User: The target is a DUF1364 domain-containing protein: MSHYRNEKLRRAVASLPCQAEDCGIEGQTQASHSNQLRDGKGMGIKAHDYRLAALCVACHQQIDQGRDLSRSERQERWDEAHRRTIGLLFERGLVVVK
The starting antibody Fv, numbered sequentially along each chain, is: VH: QVQLQESGPGLVKPSETLSLTCTVSGFSVSNYSSHWVRQAPGKGLEWLGVILHAGQTSYNTPFTSRLTISVDTSKNQFSLKLSSVTAADTAVYYCARMQSFSFDHWGQGTLVTVSS VL: EIVLTQSPDFQSVTPKEKVTITCRASQSVSDDLHWYQQKPDQSPKLLIKHASTLLSGIPSRFSGSGSGTDFTLTINSLEAEDAATYYCQQGYRLPRTFGQGTKLEIK

In silico complex, binder last:
């Protein structure tokens, strides 16, 4: 299966405030991919572009490399940010169903 | 074993600075956002602000000019300073941890009275 | 700022009766609405997160429902120890906000 890639979607995600808990910084977010194998992550291969979270650099680093956080805790935080990112994409009309 | 404990003076004179410390155990302040909430006697809960592990802060609008929240990761503590206090700042002050956008653990609260 | 309005402000209730408390948000908070119980001279205690998820150790007589702007906390058979003040809180946007509280007393 080829990986889903969508530059417009990545740009839309990067336009959102950081969706990490309590952050909300604007203008400094990245389109952060899932690190989960079921989302297409592999060695040197990013997950599908439909699994993105809007995260600033600091929050992205905490989720990826947070000291004393388990893998399960980091995945849960990313999943929460992803759910909020998807909600905002639809609420702001950046993603629509045709 | 997650615990938060407020400490600081219980009496502060008007126009001075209210200063509190929250000491945390059972988790690292570097992994969670750190919040302050207060409750005036007989009144409801009022969110004051938050500090993230990276030092970013967000303060509730009425407090933006008077409130400073800071964190000391080496001591596993975070602090509140509220300047230019009046009797309206008399309240029980709570520190709290946020998990999944809700406050899952709270300190016991400390009453701060603003009086001459 | 998202304003949360609870109803009623106060209710005196007979034990074993059903109690319903509502929380209305001034704009949608999706399911980021959480409920707390606060007994006199105690810290708030999280009961329900994300509208309907009951925390471990909370009696099953407590339940929550709703999404968007209208939320309900239900106590199906009130016990004497449930006399407390209840608050809703939204986690959808900063600043975090609480409802004004609902005080329950036993008749």
């Amino acid at each position: 299966m080829s990986h889903y890639r969508n530059e417009k979607l990545r740009r839309a995600v990067a336009s959102l405030p950081c969706q990490a808990e309590d952050c909300g910084i604007e203008g400094q977010t990245q389109a952060s991919h899932s690190n989960q194998l079921r989302d297409g992550k592999g060695m040197g291969i990013k997950a599908h572009d439909y699994r993105l979270a809007a995260l600033c650099v600091a929050c992205h680093q905490q989720i990826d490399q947070g000291r004393d956080l388990s893998r399960s805790e980091r995945q849960e935080r990313w999943d929460e940010a992803h759910r909020r990112t998807i909600g905002l994409l639809f609420e702001r009309g950046l993603v629509v169903v045709k | 074993q997650v615990q938060l404990q407020e400490s600081g003076p219980g009496l502060v004179k008007p126009s001075e600075t209210l200063s509190l410390t929250c000491t945390v155990s059972g988790f690292s302040v570097s992994n969670y956002s750190s919040h302050w909430v207060r409750q005036a006697p007989g009144k409801g809960l009022e969110w004051l602000g938050v500090i993230l592990h990276a030092g970013q802060t967000s303060y509730n609008t009425p407090f933006t000019s008077r409130l400073t929240i800071s964190v000391d990761t080496s001591k596993n503590q975070f602090s509140l300073k509220l300047s230019s206090v009046t009797a309206a700042d008399t309240a029980v002050y709570y520190c709290a941890r946020m998990q999944s956008f809700s406050f899952d653990h709270w300190g016991q609260g400390t009453l701060v009275t603003v009086s001459s | 700022e998202i304003v949360l309005t609870q109803s009623p402000d106060f209710q005196s209730v007979t034990p074993k009766e059903k109690v319903t408390i509502t929380c209305r948000a001034s704009q949608s908070v999706s399911d980021d609405l959480h409920w707390y119980q606060q007994k006199p001279d105690q810290s708030p205690k999280l009961l329900i997160k994300h509208a309907s998820t009951l925390l471990s150790g909370i009696p099953s007589r407590f339940s929550g429902s709703g999404s968007g702007t209208d939320f309900t906390l239900t106590i199906n058979s009130l016990e004497a120890e449930d006399a407390a003040t209840y608050y809703c809180q939204q986690g959808y946007r900063l600043p975090r906000t609480f409802g004004q509280g609902t005080k329950l007393e036993i008749k």

Expert: Every structure and effect on binding described here is computed, not measured.

User: How does R96N fare in CDR3 of the light chain (LC)?

Expert: It ranks lower than the start, which remains the parent. Neither design can be placed reliably on the target, so contacts cannot explain the drop.

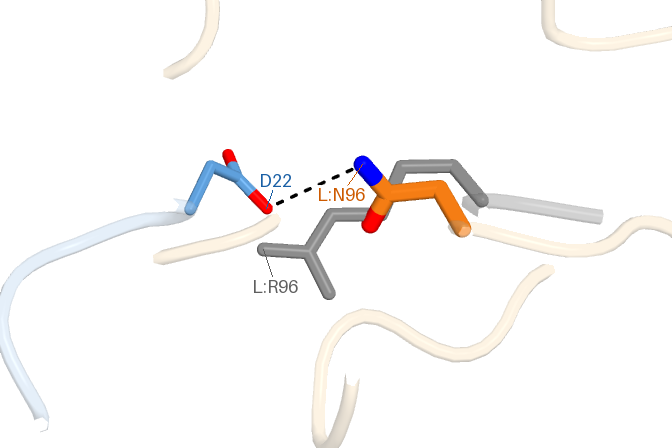
LC R96N beside target Asp22, with the old side chain gray, the new one orange and the target blue. In every panel, a dashed line is a polar contact in that particular model; some don't hold up in repeat predictions, and the text doesn't count them.

User: What about LC D32Y, in CDR1?

Expert: This variant ranks far higher and becomes the parent. With Asp the binding geometry is uncertain, whereas LC Tyr32 hydrogen-bonds to and rests against Glu80 and Arg84 on a target helix. Plausibly, a neutral ring can cover both charged side chains, while an acid would be repelled by target Glu80.

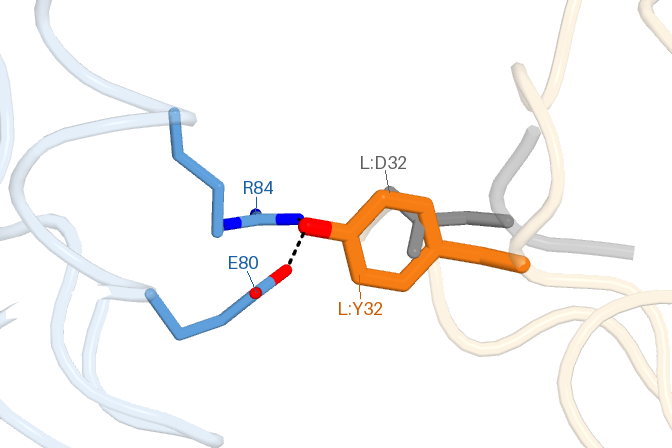
LC D32Y with target Glu80 and Arg84.

User: And S30I in CDR1 of the heavy chain (HC)?

Expert: The ranking hardly moves, so HC Ser30 stays. Both residues hydrogen-bond to target Gln62 through the backbone, which may be why the side chain matters little. Elsewhere, LC Arg93 gains a salt bridge to target Glu91, and LC Tyr32 loses its hydrogen bond to target Arg84.

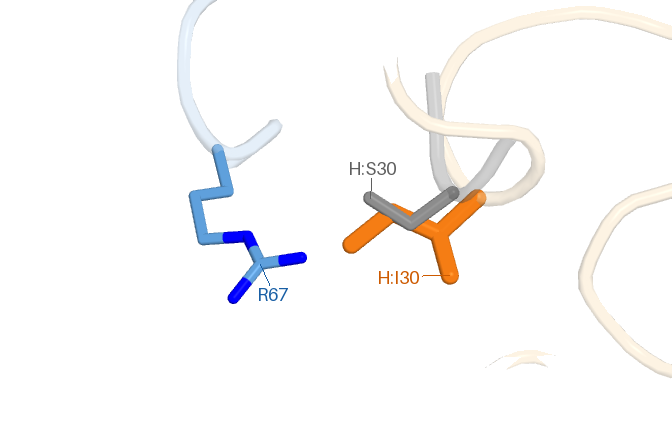
HC S30I near target Arg67.

User: What does HC Q99K/F101W do in CDR3?

Expert: It ranks higher, and both changes carry forward. Like Phe, HC Trp101 lies against target Glu21, Glu80 and Arg84 and makes a backbone hydrogen bond to Glu21, but it also reaches target Ala20. HC Lys99 only grazes target Glu21, as Gln does, and now brushes Glu73 too. LC Tyr92 loses a hydrogen bond to target Glu91. The larger ring or the positive charge near acids could help, but this variant cannot separate them.

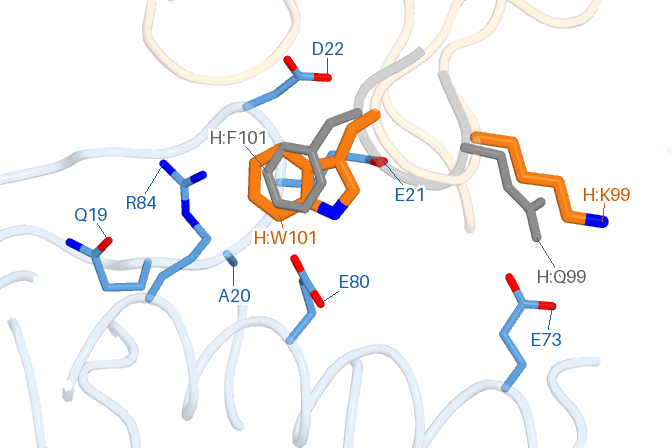
HC Q99K/F101W with target Ala20, Glu21, Glu73, Glu80 and Arg84.

User: How about HC L52V/LC Y32H, in HC CDR2 and LC CDR1?

Expert: The pair ranks lower and is dropped. HC Val52 keeps Leu's contacts with target Asp22 and Cys23. LC His32 still hydrogen-bonds to target Glu80 but loses Tyr's bond and packing with Arg84, and HC Trp101 leaves target Ala20. New HC contacts with target Ile25, Asp68 and Leu69 apparently do not compensate. Uncovering target Arg84 is a plausible cost, though either change could contribute.

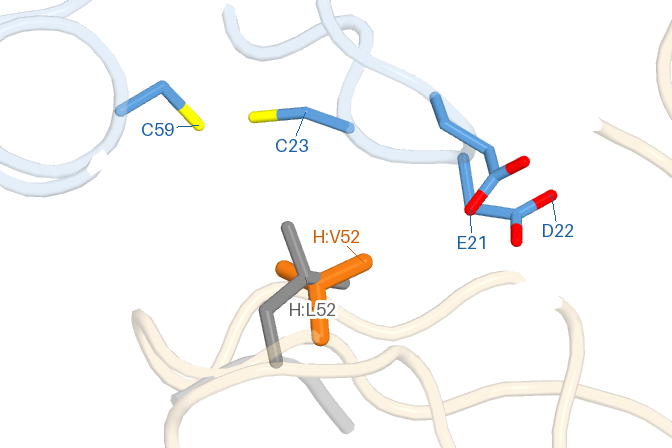
HC L52V beside target Asp22 and Cys23.

User: And HC L52N alone?

Expert: It ranks about level with the parent, which keeps Leu. HC Asn52 trades packing against target Asp22 and Cys23 for a hydrogen bond to the Asp22 backbone, while HC Tyr32 settles against target Leu69. The target loop around Asp22 seems to accept either a polar or a nonpolar neighbor here.

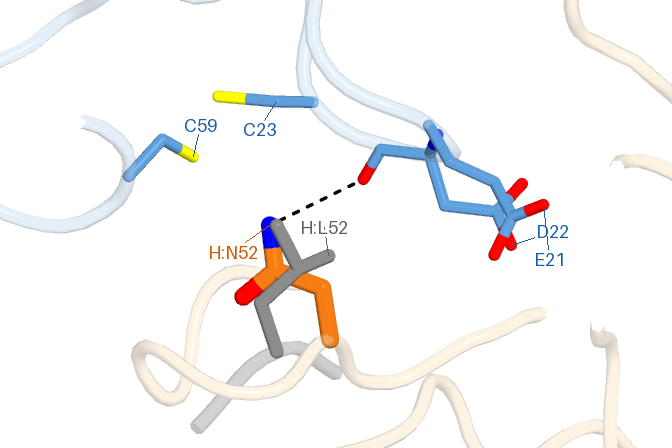
HC L52N with target Glu21, Asp22 and Cys23.

User: What happens with HC S33H, in CDR1?

Expert: The rank is essentially unchanged, and Ser stays. Both residues touch and hydrogen-bond to target Asp22, so the imidazole appears to do the same job as the small hydroxyl. HC Tyr32 again gains contact with target Leu69.

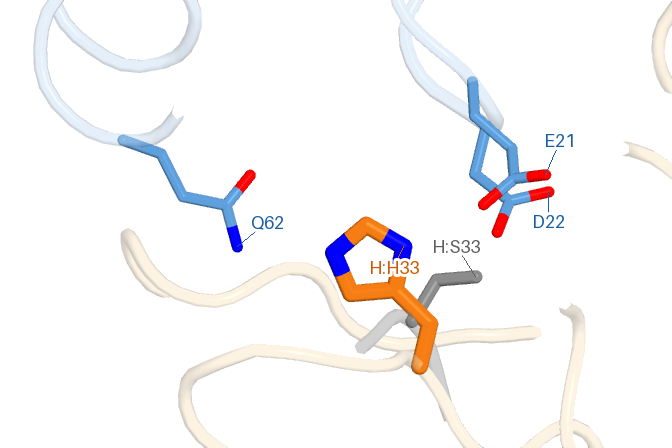
HC S33H near target Glu21, Asp22 and Gln62.

User: How does HC N31S/H53F compare, across CDR1 and CDR2?

Expert: It ranks about the same and is not kept. HC Ser31 retains contact with target Leu69 and a backbone hydrogen bond to Arg77, but lacks Asn's bond to the target Arg67 backbone. HC Phe53 replaces His's hydrogen bond to the target Ala58 backbone with packing, still touching Cys59 and Gln62. Gains elsewhere may offset the lost bonds: HC Ser28 bonds to target Asp68, and HC Lys99 forms a salt bridge with target Glu73.

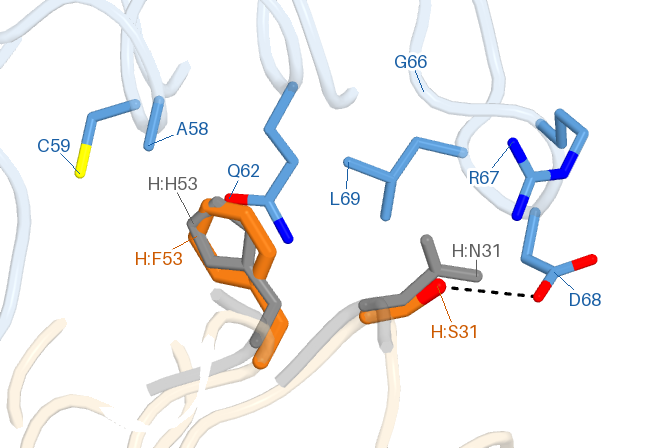
HC N31S/H53F with target Ala58, Cys59, Gln62, Arg67 and Leu69.

User: What about HC Y32K/LC R96Y, in HC CDR1 and LC CDR3?

Expert: This one ranks lower, so the parent stands. HC Tyr32 only skims the target, whereas Lys puts a positive charge near target Arg77. LC Tyr96 packs against and hydrogen-bonds to target Asp22 but gives up Arg's salt bridge to it. HC Ser30 also loses its bond to target Gln62. Both changes seem to worsen the charge match, and their shares are unknown.

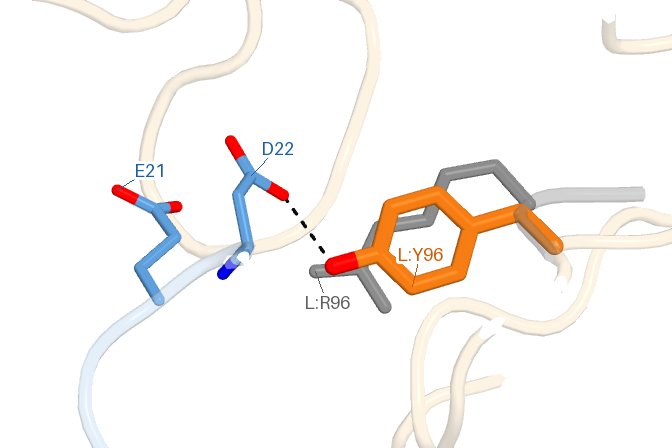
LC R96Y beside target Glu21 and Asp22.

User: And HC Y32D/W101L?

Expert: It ranks far lower and is discarded. HC Asp32 turns Tyr's light contact into a salt bridge with target Arg77. However, HC Leu101 holds only target Glu21, losing Trp's reach to Ala20, Glu80 and Arg84. HC Lys99 also ends up near the like-charged target Arg77, and LC Tyr32 loses its bond to target Arg84. Losing the broad ring probably hurts, although that change is not isolated.

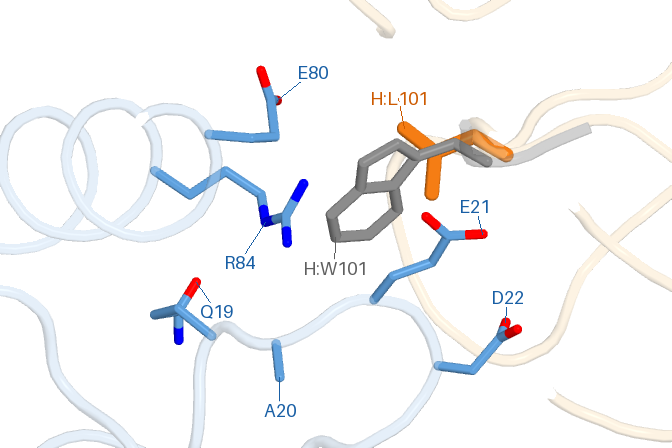
HC W101L with target Ala20, Glu21, Glu80 and Arg84.

User: Where does HC W101K/LC Y32E land?

Expert: Far lower than the parent, which keeps both rings. LC Glu32 forms a salt bridge with target Arg84 but loses Tyr's bond to Glu80. HC Lys101 still contacts target Glu21 and Arg84, yet leaves Ala20 and Glu80 and brings its positive charge close to that arginine. LC Tyr92 loses its backbone bond to target Arg84 as well. This patch, though charged, appears to prefer aromatic cover to this pair of charges.

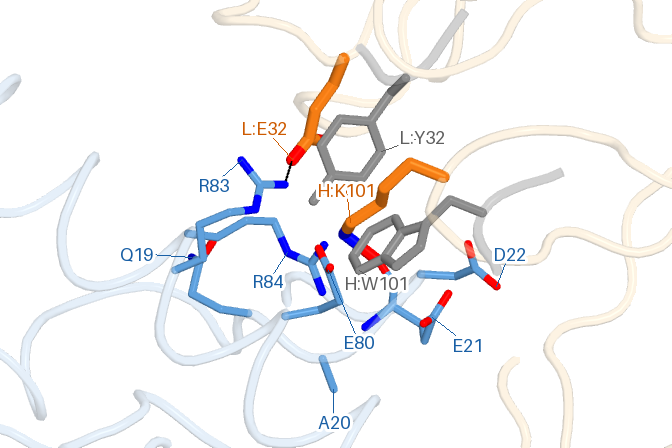
HC W101K/LC Y32E with target Glu21, Glu80 and Arg84.

User: What comes of HC S33R/LC Y92H, in HC CDR1 and LC CDR3?

Expert: The variant roughly ties with the parent, and neither change is kept. HC Arg33 exchanges Ser's hydrogen bond to target Asp22 for one to the Glu21 backbone, and lies against both. LC His92 keeps the backbone bond to target Arg84 and adds one from its side chain. These extra contacts bring no clear predicted benefit.

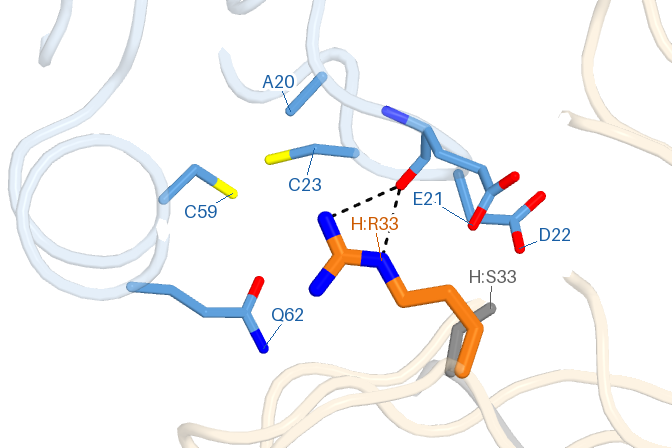
HC S33R near target Glu21 and Asp22.

User: And LC R93S, in CDR3?

Expert: It ranks about the same, so Arg stays. LC Arg93 only brushes target Glu91, and Ser makes no lasting contact, suggesting a peripheral position.

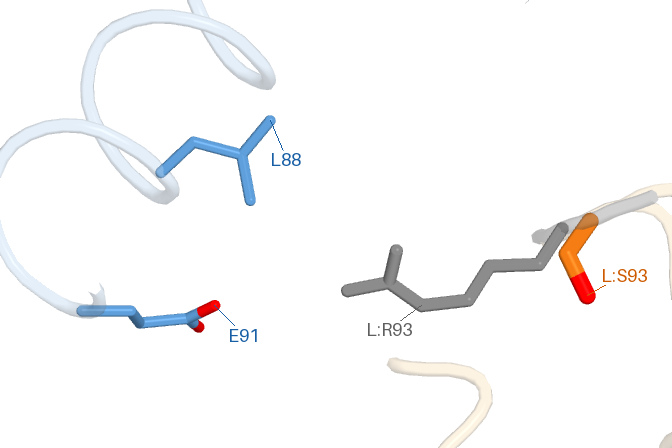
LC R93S near target Leu88 and Glu91.

User: How does HC M98T/LC Y92N do, in the two CDR3 loops?

Expert: It ranks higher and is the new parent. Where Met simply rests against target Glu21, HC Thr98 hydrogen-bonds to it. LC Asn92 adds a side-chain hydrogen bond to target Arg84 while keeping the backbone one. LC Arg96 gains a salt bridge to target Glu21 and HC Tyr32 meets target Leu69, though HC Ser100 loses its backbone bond to target Glu21. Compact polar groups may suit these charges, but the credit belongs to the pair.

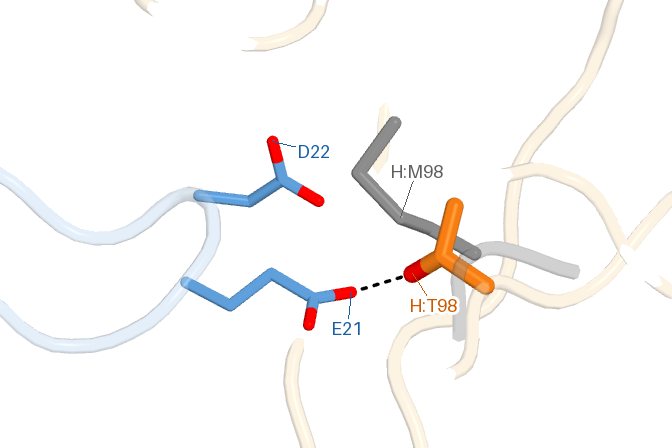
HC M98T beside target Glu21 and Asp22.

User: What about HC T98H/LC Y32W?

Expert: That ranks far lower, leaving the parent in place. HC His98 touches and hydrogen-bonds to target Asp22 as well as Glu21, but the salt bridge from LC Arg96 to target Glu21 disappears. LC Trp32 covers target Glu80 and Arg84 without Tyr's hydrogen bonds. HC Ser100 and Trp101 gain hydrogen bonds, so contacts alone do not explain so large a fall. The bulkier residues may crowd the site.

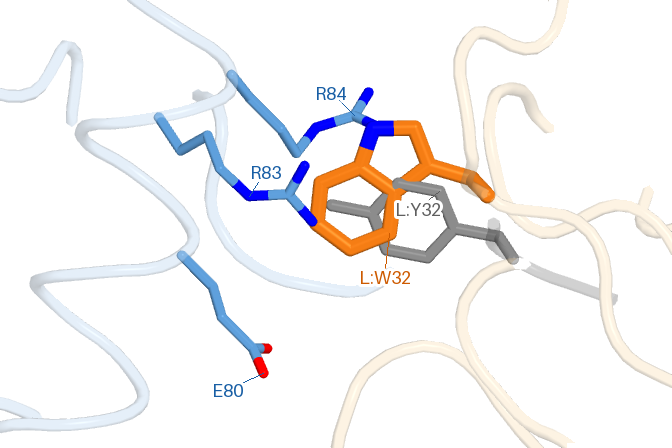
LC Y32W with target Glu80, Arg83 and Arg84.

User: And HC N31S/LC Y32F?

Expert: It ranks alongside the parent, which is retained. HC Ser31 loses Asn's hydrogen bond to target Asp68 and gains a backbone bond to target Gln62. LC Phe32 lies against target Glu80 and Arg84 without hydrogen-bonding. This suggests that Tyr's ring matters more than its hydroxyl, although the accompanying change could mask a cost.

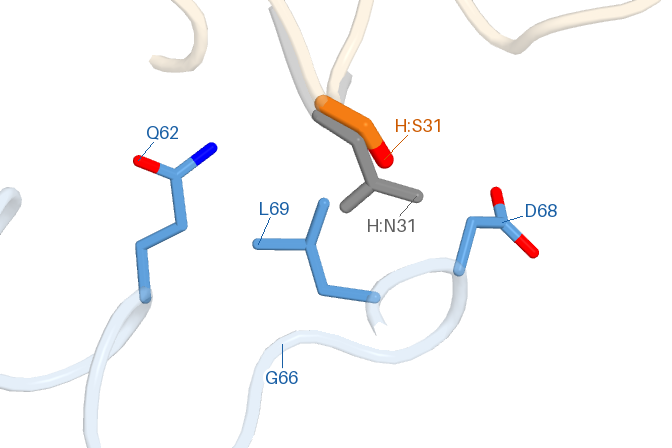
HC N31S near target Gln62, Asp68 and Leu69.

User: How does HC W101Y/LC L94Y fare, in the CDR3 loops?

Expert: It ranks lower and is not kept. HC Tyr101 preserves Trp's contacts except for target Ala20. LC Tyr94 touches target Asp22, as Leu does, and adds hydrogen bonds to it, while HC Gln56 gains contact with target Cys23 and Ile25. Reduced reach at HC 101 or added bulk at LC 94 could outweigh those gains.

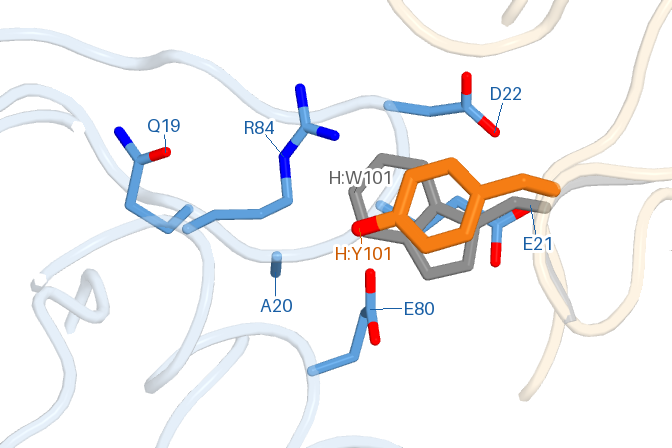
HC W101Y with target Ala20, Glu21, Glu80 and Arg84.

User: Which design ranks highest overall?

Expert: The one carrying HC M98T/Q99K/F101W and LC D32Y/Y92N. It ranks far higher than the start, and its interface is predicted with confidence.

Its sequence is: VH: QVQLQESGPGLVKPSETLSLTCTVSGFSVSNYSSHWVRQAPGKGLEWLGVILHAGQTSYNTPFTSRLTISVDTSKNQFSLKLSSVTAADTAVYYCARTKSWSFDHWGQGTLVTVSS VL: EIVLTQSPDFQSVTPKEKVTITCRASQSVSDYLHWYQQKPDQSPKLLIKHASTLLSGIPSRFSGSGSGTDFTLTINSLEAEDAATYYCQQGNRLPRTFGQGTKLEIK

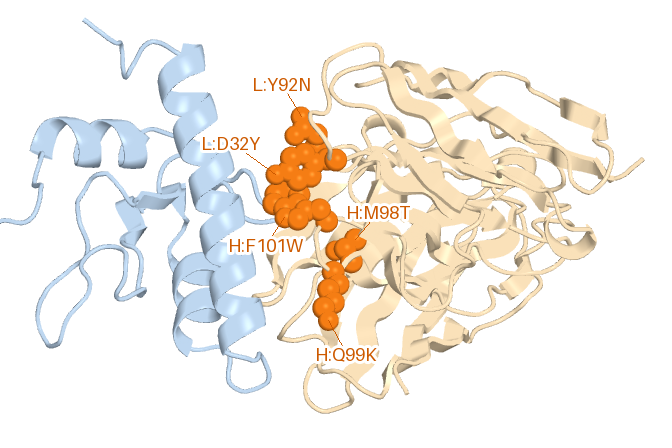
The whole final complex, with the target pale blue, the binder pale orange and side chains that differ from the start as orange spheres.

User: What does this target want from a binder?

Expert: The predictions favor aromatic cover over target Glu80 and Arg84. The clearest evidence is for Tyr at LC 32, where Phe also appears acceptable. Trp at HC 101 spans from that helix to target Ala20 and Glu21.

They also favor positive charge and hydrogen-bond donors facing target Glu21 and Asp22, supplied by LC Arg96, HC Thr98 and HC His35, though the histidine is never varied. LC Asn92 bonds to target Arg84 and HC Lys99 pairs with target Glu73. Like HC Thr98 and Trp101, both are supported only by paired changes. HC 30, 31, 33 and 53 and LC 93 tolerate the replacements tried, and HC 52 accepts Asn.

The predictions disfavor replacing LC Arg96. Judging mostly from paired changes, they also disfavor nonaromatic residues at HC 101, an acid, His or Trp at LC 32, His at HC 98, and positive charges beside target Arg77 or Arg84. An added hydrogen bond or salt bridge does not by itself ensure stronger predicted binding.